Q: The target is a DUF4476 domain-containing protein from Prevotellaceae, or possibly one domain of it: MKKLFIILALVCMSVLSTSAQEIYDEVRRIEKEAKAFANDTKNNLEARKIATFKYDAIYYLIDKASQEPLFSEYELGVQTNAMIEFVNLFVSKLSTLKKNKDKDMLKAVFRTATINNSLFNDVDKEVIYSYVDNENFITQFSLDTDWPKALAEVQSK

The starting minibinder is: SERRERLRETMRSLLRLLIEMMEELSDDEDGDEEVEILRSIFEQLFSRFKFLFGDEISEEEIEEFFS

In silico complex, binder last:
Amino acid sequence: MKKLFIILALVCMSVLSTSAQEIYDEVRRIEKEAKAFANDTKNNLEARKIATFKYDAIYYLIDKASQEPLFSEYELGVQTNAMIEFVNLFVSKLSTLKKNKDKDMLKAVFRTATINNSLFNDVDKEVIYSYVDNENFITQFSLDTDWPKALAEVQSK
Amino acid sequence: SERRERLRETMRSLLRLLIEMMEELSDDEDGDEEVEILRSIFEQLFSRFKFLFGDEISEEEIEEFFS
């Protein structure tokens, strides 16, 4: 029993450790899908703008990950997944609101969570805040976000 | 790809083996620490499995892992 437990645990950890290429490939696939969706003029304009944000957020993550020796492919996958969940939760909640005041409050809450939770402590505010003050986009979020932390903040209300 | 499909099958098999071992160990008075280790591994492996193959997992398959 103890031998089997150890063997199973080691095999699972090995799979977790060696699946890095598959994680990277999936992140690239999601990035490509977001860009394709954003470029397809048959899609709804607001949905295309959301996809544009997703593409830029993933592009930023990949670019910064390539410069950070301790930022693993596992962490890239975690951040990408959490970013998508954050944006999808935002859009879902926003779609249930009718009053502009309530929509503005939701936007402010989600935006603040991304500003409060920097991932890389990036100092290039022109880049990382390029969406924050851009009223042409509903996704007014920092690109330099620790997405699991921002997601946890908005889910705690 | 063939490599991706083998990974999916491997991860599915490991997730099932993890559940089976946790069930056996939960019947053992001395197994509580091992169960918690396996639960942590299961959560990590399942999270990654959903990330990689989430569009291919049925609701019945998800419920089976948590039942």

A: The structures and binding effects discussed here are all inferred by computation, not observed.

Q: What do the binder replacements Leu14Glu and Glu24Met do?

A: Predicted affinity is lower, so the starting design remains the template, the best so far. Leu14 lies against the target's Val11, Cys12 and Val15, while Glu24 only grazes the target's Met1. The variant has no reliable modelled placement, plausibly because a charge suits that nonpolar patch poorly.

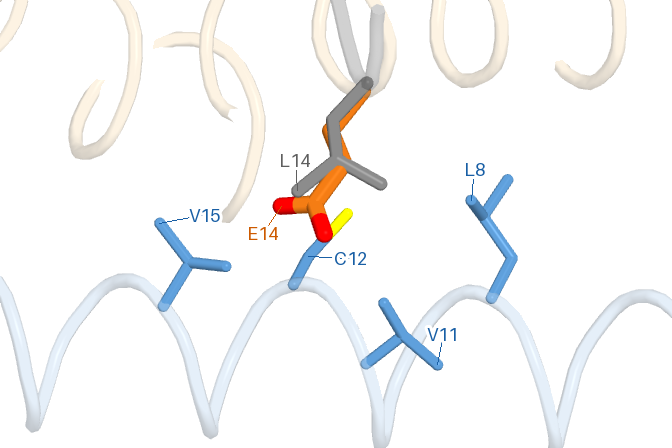
Leu14Glu beside the target's Leu8, Val11, Cys12 and Val15, with the old side chain gray, the new one orange and target residues blue. In every panel, a dashed line is a polar contact in that particular model; some don't hold up in repeat predictions, and the text doesn't count them.

Q: What about Ser13Phe with Ser47Phe?

A: This is a far better predicted binder and becomes the template. Neither serine holds a steady target contact, nor does Phe13. Phe47, in the second helix, settles against the target's Tyr74, Gly77, Val78 and Asn81, and the binder's Met11 now meets the target's Val15. The ring probably fills the space beside the glycine, though its contribution is not isolated.

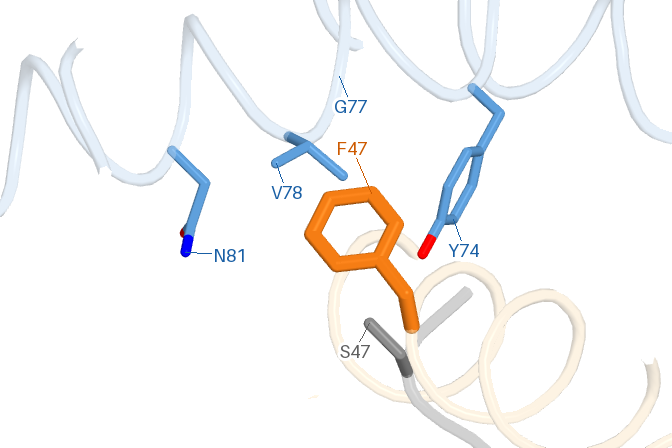
Ser47Phe with the target's Tyr74, Gly77, Val78 and Asn81.

Q: And Leu7Phe, Met21Glu, Leu25Tyr and Phe47Tyr together?

A: The variant ranks far lower, and its position on the target is uncertain. In the template, Leu7 touches the target's Glu22, Leu25 its Met1, and Met21 its Leu4, Phe5 and Leu8. A charge among those hydrophobic residues may be costly, as may a hydroxyl on ring 47.

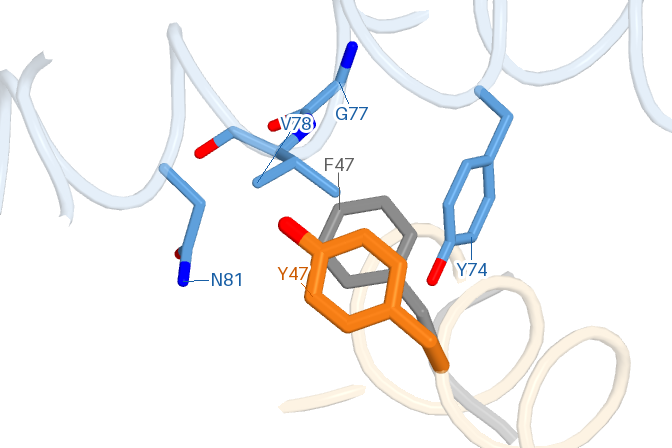
Phe47Tyr near the target's Tyr74, Gly77, Val78 and Asn81.

Q: How does Leu7Lys fare with Leu25Met?

A: The modelled interface deteriorates. Lys7 keeps the contact with the target's Glu22 and adds a salt bridge, while residue 25 shifts from the target's Met1 to Phe5. However, the binder's Arg48 loses its hydrogen bond to the target's Ser19, and the binder's Leu52 leaves the target's Glu26.

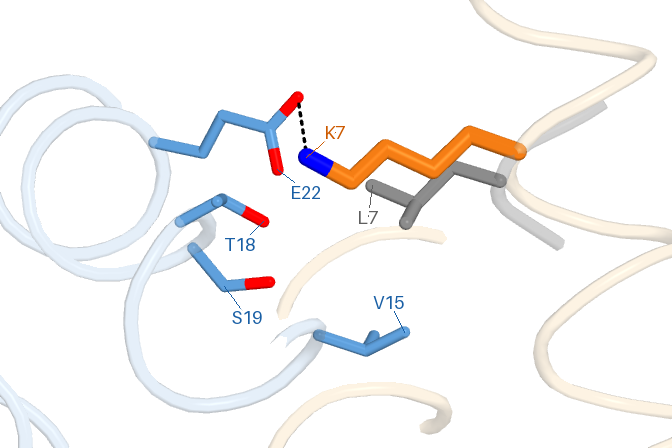
Leu7Lys with the target's Val15, Thr18, Ser19 and Glu22.

Q: What if Leu7Lys comes with Glu43Asp instead?

A: That is also a poorer predicted binder. Either acid at 43 only brushes the target's Tyr74. Again Lys7 pairs with Glu22, and Leu52 loses Glu26. The repetition suggests that lysine is a poor trade for leucine, perhaps because an exposed salt bridge gains little over contact with water.

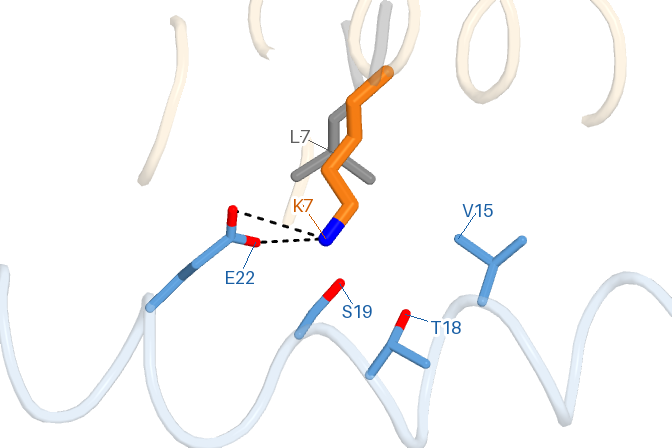
Leu7Lys near the target's Val15, Thr18, Ser19 and Glu22.

Q: And Leu7Arg with Met21Val?

A: Predicted affinity is lower. Arg7 likewise adds a salt bridge to the target's Glu22. Val21 retains the target's Leu4 and Leu8 but not Phe5, suggesting that methionine's reach matters in the first helix.

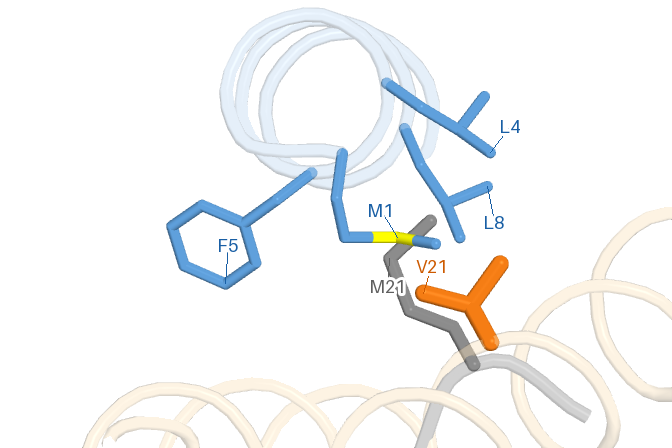
Met21Val with the target's Met1, Leu4, Phe5 and Leu8.

Q: What follows from Leu7Tyr, Leu14Phe, Glu34Met and Leu52Tyr?

A: They are predicted to destabilize the complex greatly, leaving no dependable arrangement. In the template, Leu52 rests against the target's Glu22, Ile23 and Glu26, and Glu34 against its Phe5. Rings may be too bulky for the sites these leucines fill, but no single cause can be picked out.

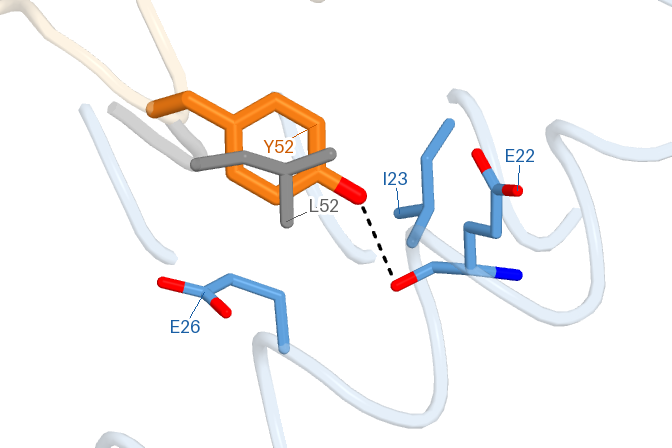
Leu52Tyr beside the target's Glu22, Ile23 and Glu26.

Q: How about Leu7Phe, Thr10Ala, Leu25Arg and Glu34Leu?

A: This variant ranks much lower. Thr10 hardly reaches the target's Val15, whereas Leu7, Leu25 and Glu34 meet its Glu22, Met1 and Phe5, respectively. Without a trustworthy model of the new complex, contacts cannot explain the drop.

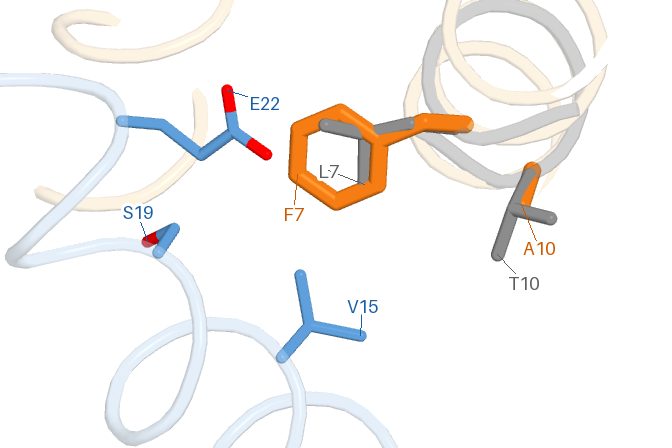
Leu7Phe and Thr10Ala with the target's Val15, Ser19 and Glu22.

Q: What happens with Met21Ala, Ile41Thr, Leu45Tyr and Phe47Val?

A: The modelled interface deteriorates sharply, and the docking becomes uncertain. In the template, Ile41 covers the target's Ala9 and Cys12, and Leu45 its Leu16. Shrinking residues 21, 41 and 47 probably removes hydrophobic coverage, while tyrosine may crowd the site at 45.

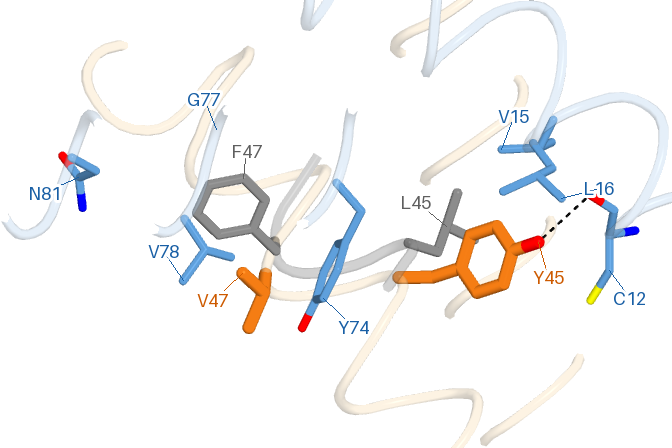
Leu45Tyr and Phe47Val with the target's Cys12, Val15, Leu16, Tyr74, Gly77, Val78 and Asn81.

Q: And Gly31Phe with Arg48Val?

A: Predicted affinity is higher, and both join the template. Gly31, in the loop between the helices, has no stable target contact, but Phe31 reaches the target's Met1. Val48 gives up arginine's hydrogen bond to the target's Ser19 yet keeps Leu16, Ile23 and Tyr74. A compact nonpolar residue may suit that largely hydrophobic site, though either replacement could supply the gain.

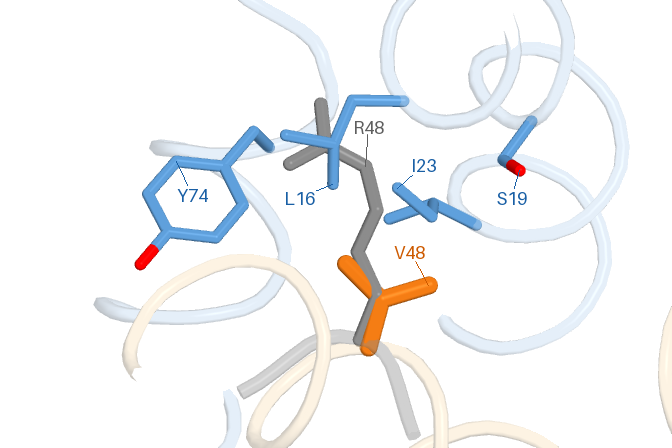
Arg48Val among the target's Leu16, Ser19, Ile23 and Tyr74.

Q: What do Leu14Phe and Phe51Gln do?

A: They make a much poorer predicted binder, with no convincing placement. Phe51 nestles among the target's Ile23, Glu26, Val27, Ile30, Gly77 and Asn81, a pocket that polar glutamine probably fills badly. Phe14 may also crowd the target's Val11, Cys12 and Val15.

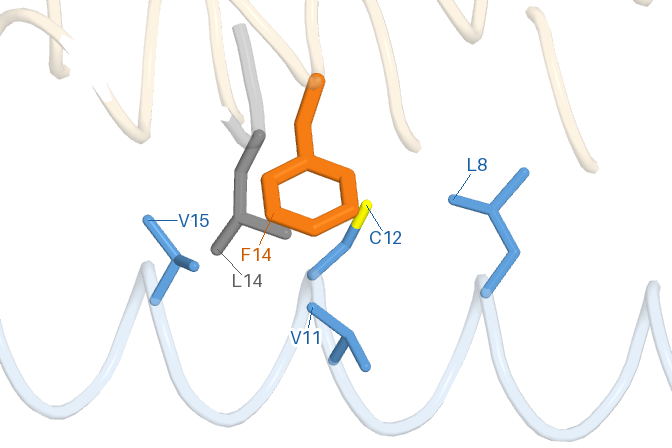
Leu14Phe beside the target's Leu8, Val11, Cys12 and Val15.

Q: How do Leu18Phe and Val48Thr compare with the template?

A: The pair ranks lower. Phe18 keeps leucine's contacts with the target's Leu8 and Cys12. Thr48 retains the target's Ile23 but loses Leu16 and Tyr74, so its hydroxyl may be unwelcome. Gains elsewhere do not compensate: the binder's Arg3 hydrogen-bonds to the target's Thr18 backbone, Arg4 forms a salt bridge with Glu22, and Leu7 meets Ser19.

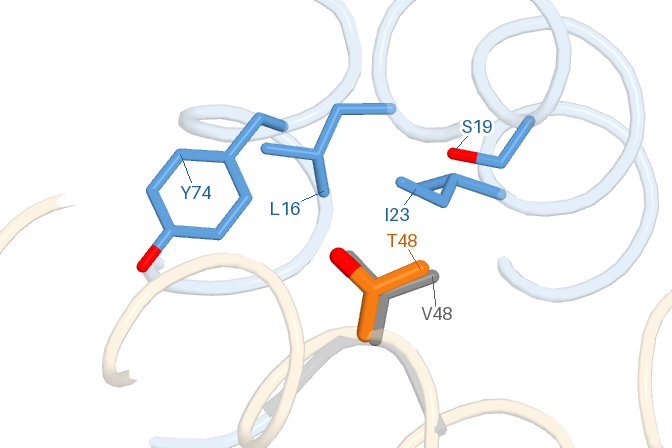
Val48Thr with the target's Leu16, Ser19, Ile23 and Tyr74.

Q: What about Gln44Leu and Phe47Leu?

A: They are predicted to destabilize the complex. Like glutamine, Leu44 lies against the target's Leu16 and Tyr74. Leu47, however, merely skims the target's Val78, where phenylalanine spans Tyr74, Gly77, Val78 and Asn81. Being hydrophobic seems insufficient without the ring's breadth.

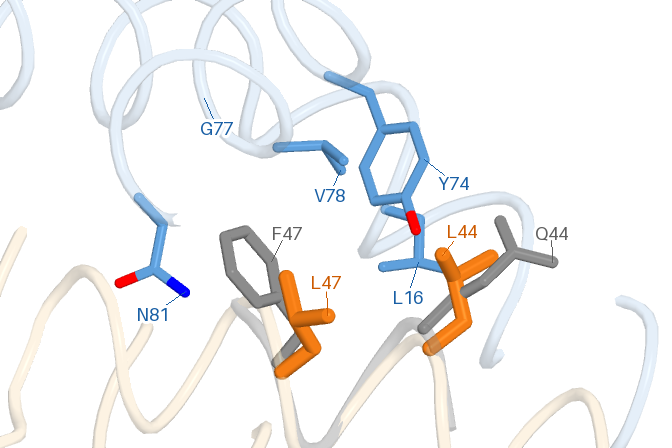
Phe47Leu and Gln44Leu with the target's Leu16, Tyr74, Gly77, Val78 and Asn81.

Q: And Met21Gln with Val48Met?

A: Predicted affinity is lower. Met48 touches the same target residues as valine. Gln21 keeps the target's Leu4 and Leu8 but loses Phe5, as Val21 does. Since glutamine is about as long as methionine, the site may need nonpolar character as well as reach.

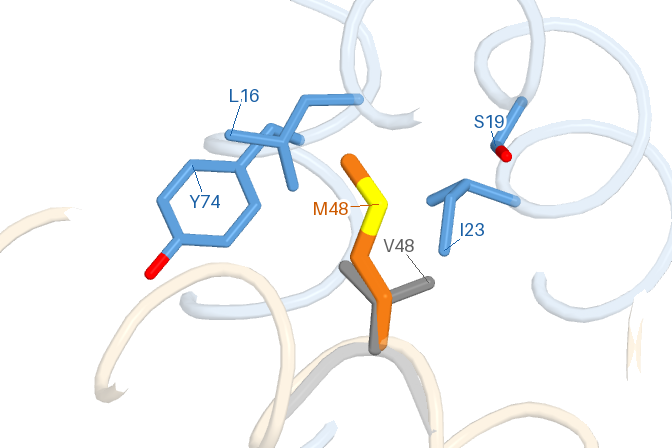
Val48Met among the target's Leu16, Ser19, Ile23 and Tyr74.

Q: What comes of Leu7Ser, Leu14Gln, Gln44Asn and Phe47Met?

A: This variant ranks far lower and cannot be placed with confidence. Polar residues replace the leucines facing the target's Glu22 and its Val11 patch, residue 44 shortens, and 47 loses its ring. Together these probably strip away too much nonpolar contact.

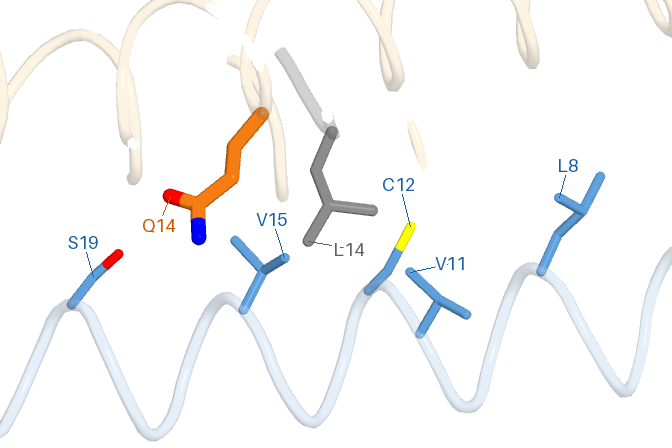
Leu14Gln with the target's Leu8, Val11, Cys12, Val15 and Ser19.

Q: And Arg8Lys, Leu25Met, Ile41Leu and Phe53Tyr?

A: The modelled interface improves, and all are carried forward. Binder residues 8 and 53 have no lasting target contact before or after. Met25 keeps the target's Met1 and adds Phe5, while Leu41 keeps Ala9 and Cys12 and adds Met13, although Val48 loses the target's Leu16. Wider hydrophobic coverage is a plausible reason, but Leu25Met also appears in a lower-ranked variant and earns no separate credit.

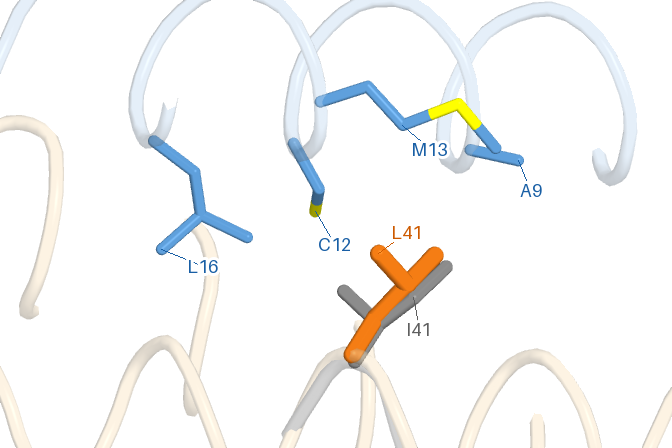
Ile41Leu beside the target's Ala9, Cys12, Met13 and Leu16.

Q: Which design is best overall?

A: This latest template ranks far above the start and has a confidently predicted interface: SERRERLKETMRFLLRLLIEMMEEMSDDEDFDEEVEILRSLFEQLFFVFKFLYGDEISEEEIEEFFS

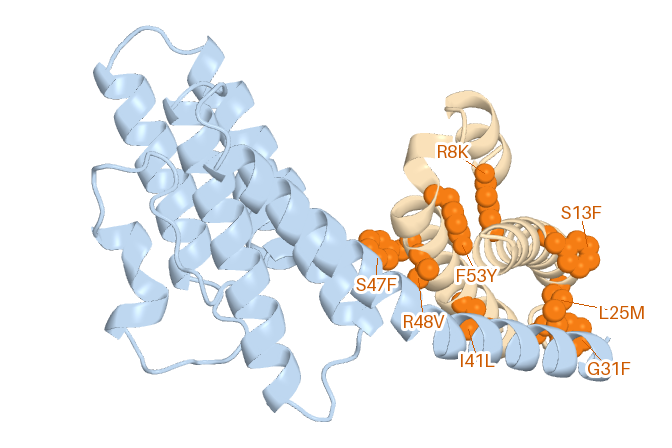
The final complex, with the target pale blue, the binder pale orange and side chains that differ from the start as orange spheres.

Q: What does this target want from a binder?

A: The predictions favor broad hydrophobic coverage. Along the target's stretch from Met1 to Leu16, that means leucines at binder positions 14, 17, 18, 38, 41 and 45, Ile37, flexible methionines at 11, 21 and 25, and Phe31 in the loop. Further along, they favor Phe47 against the target's Tyr74 and Gly77, Phe51 in the pocket lined by Ile23, Val27 and Ile30, and compact Val48 beside them. The binder's Arg3 and Glu34 form salt bridges with the target's Glu22 and Lys2.

They disfavor polar residues at binder positions 14, 21 and 51, smaller side chains at 21 and 47, and rings in place of the leucines at 7, 14, 18, 45 and 52. Variants that trade Leu7 for a salt bridge also rank lower. Because every variant combines replacements, these preferences remain inferences about each position.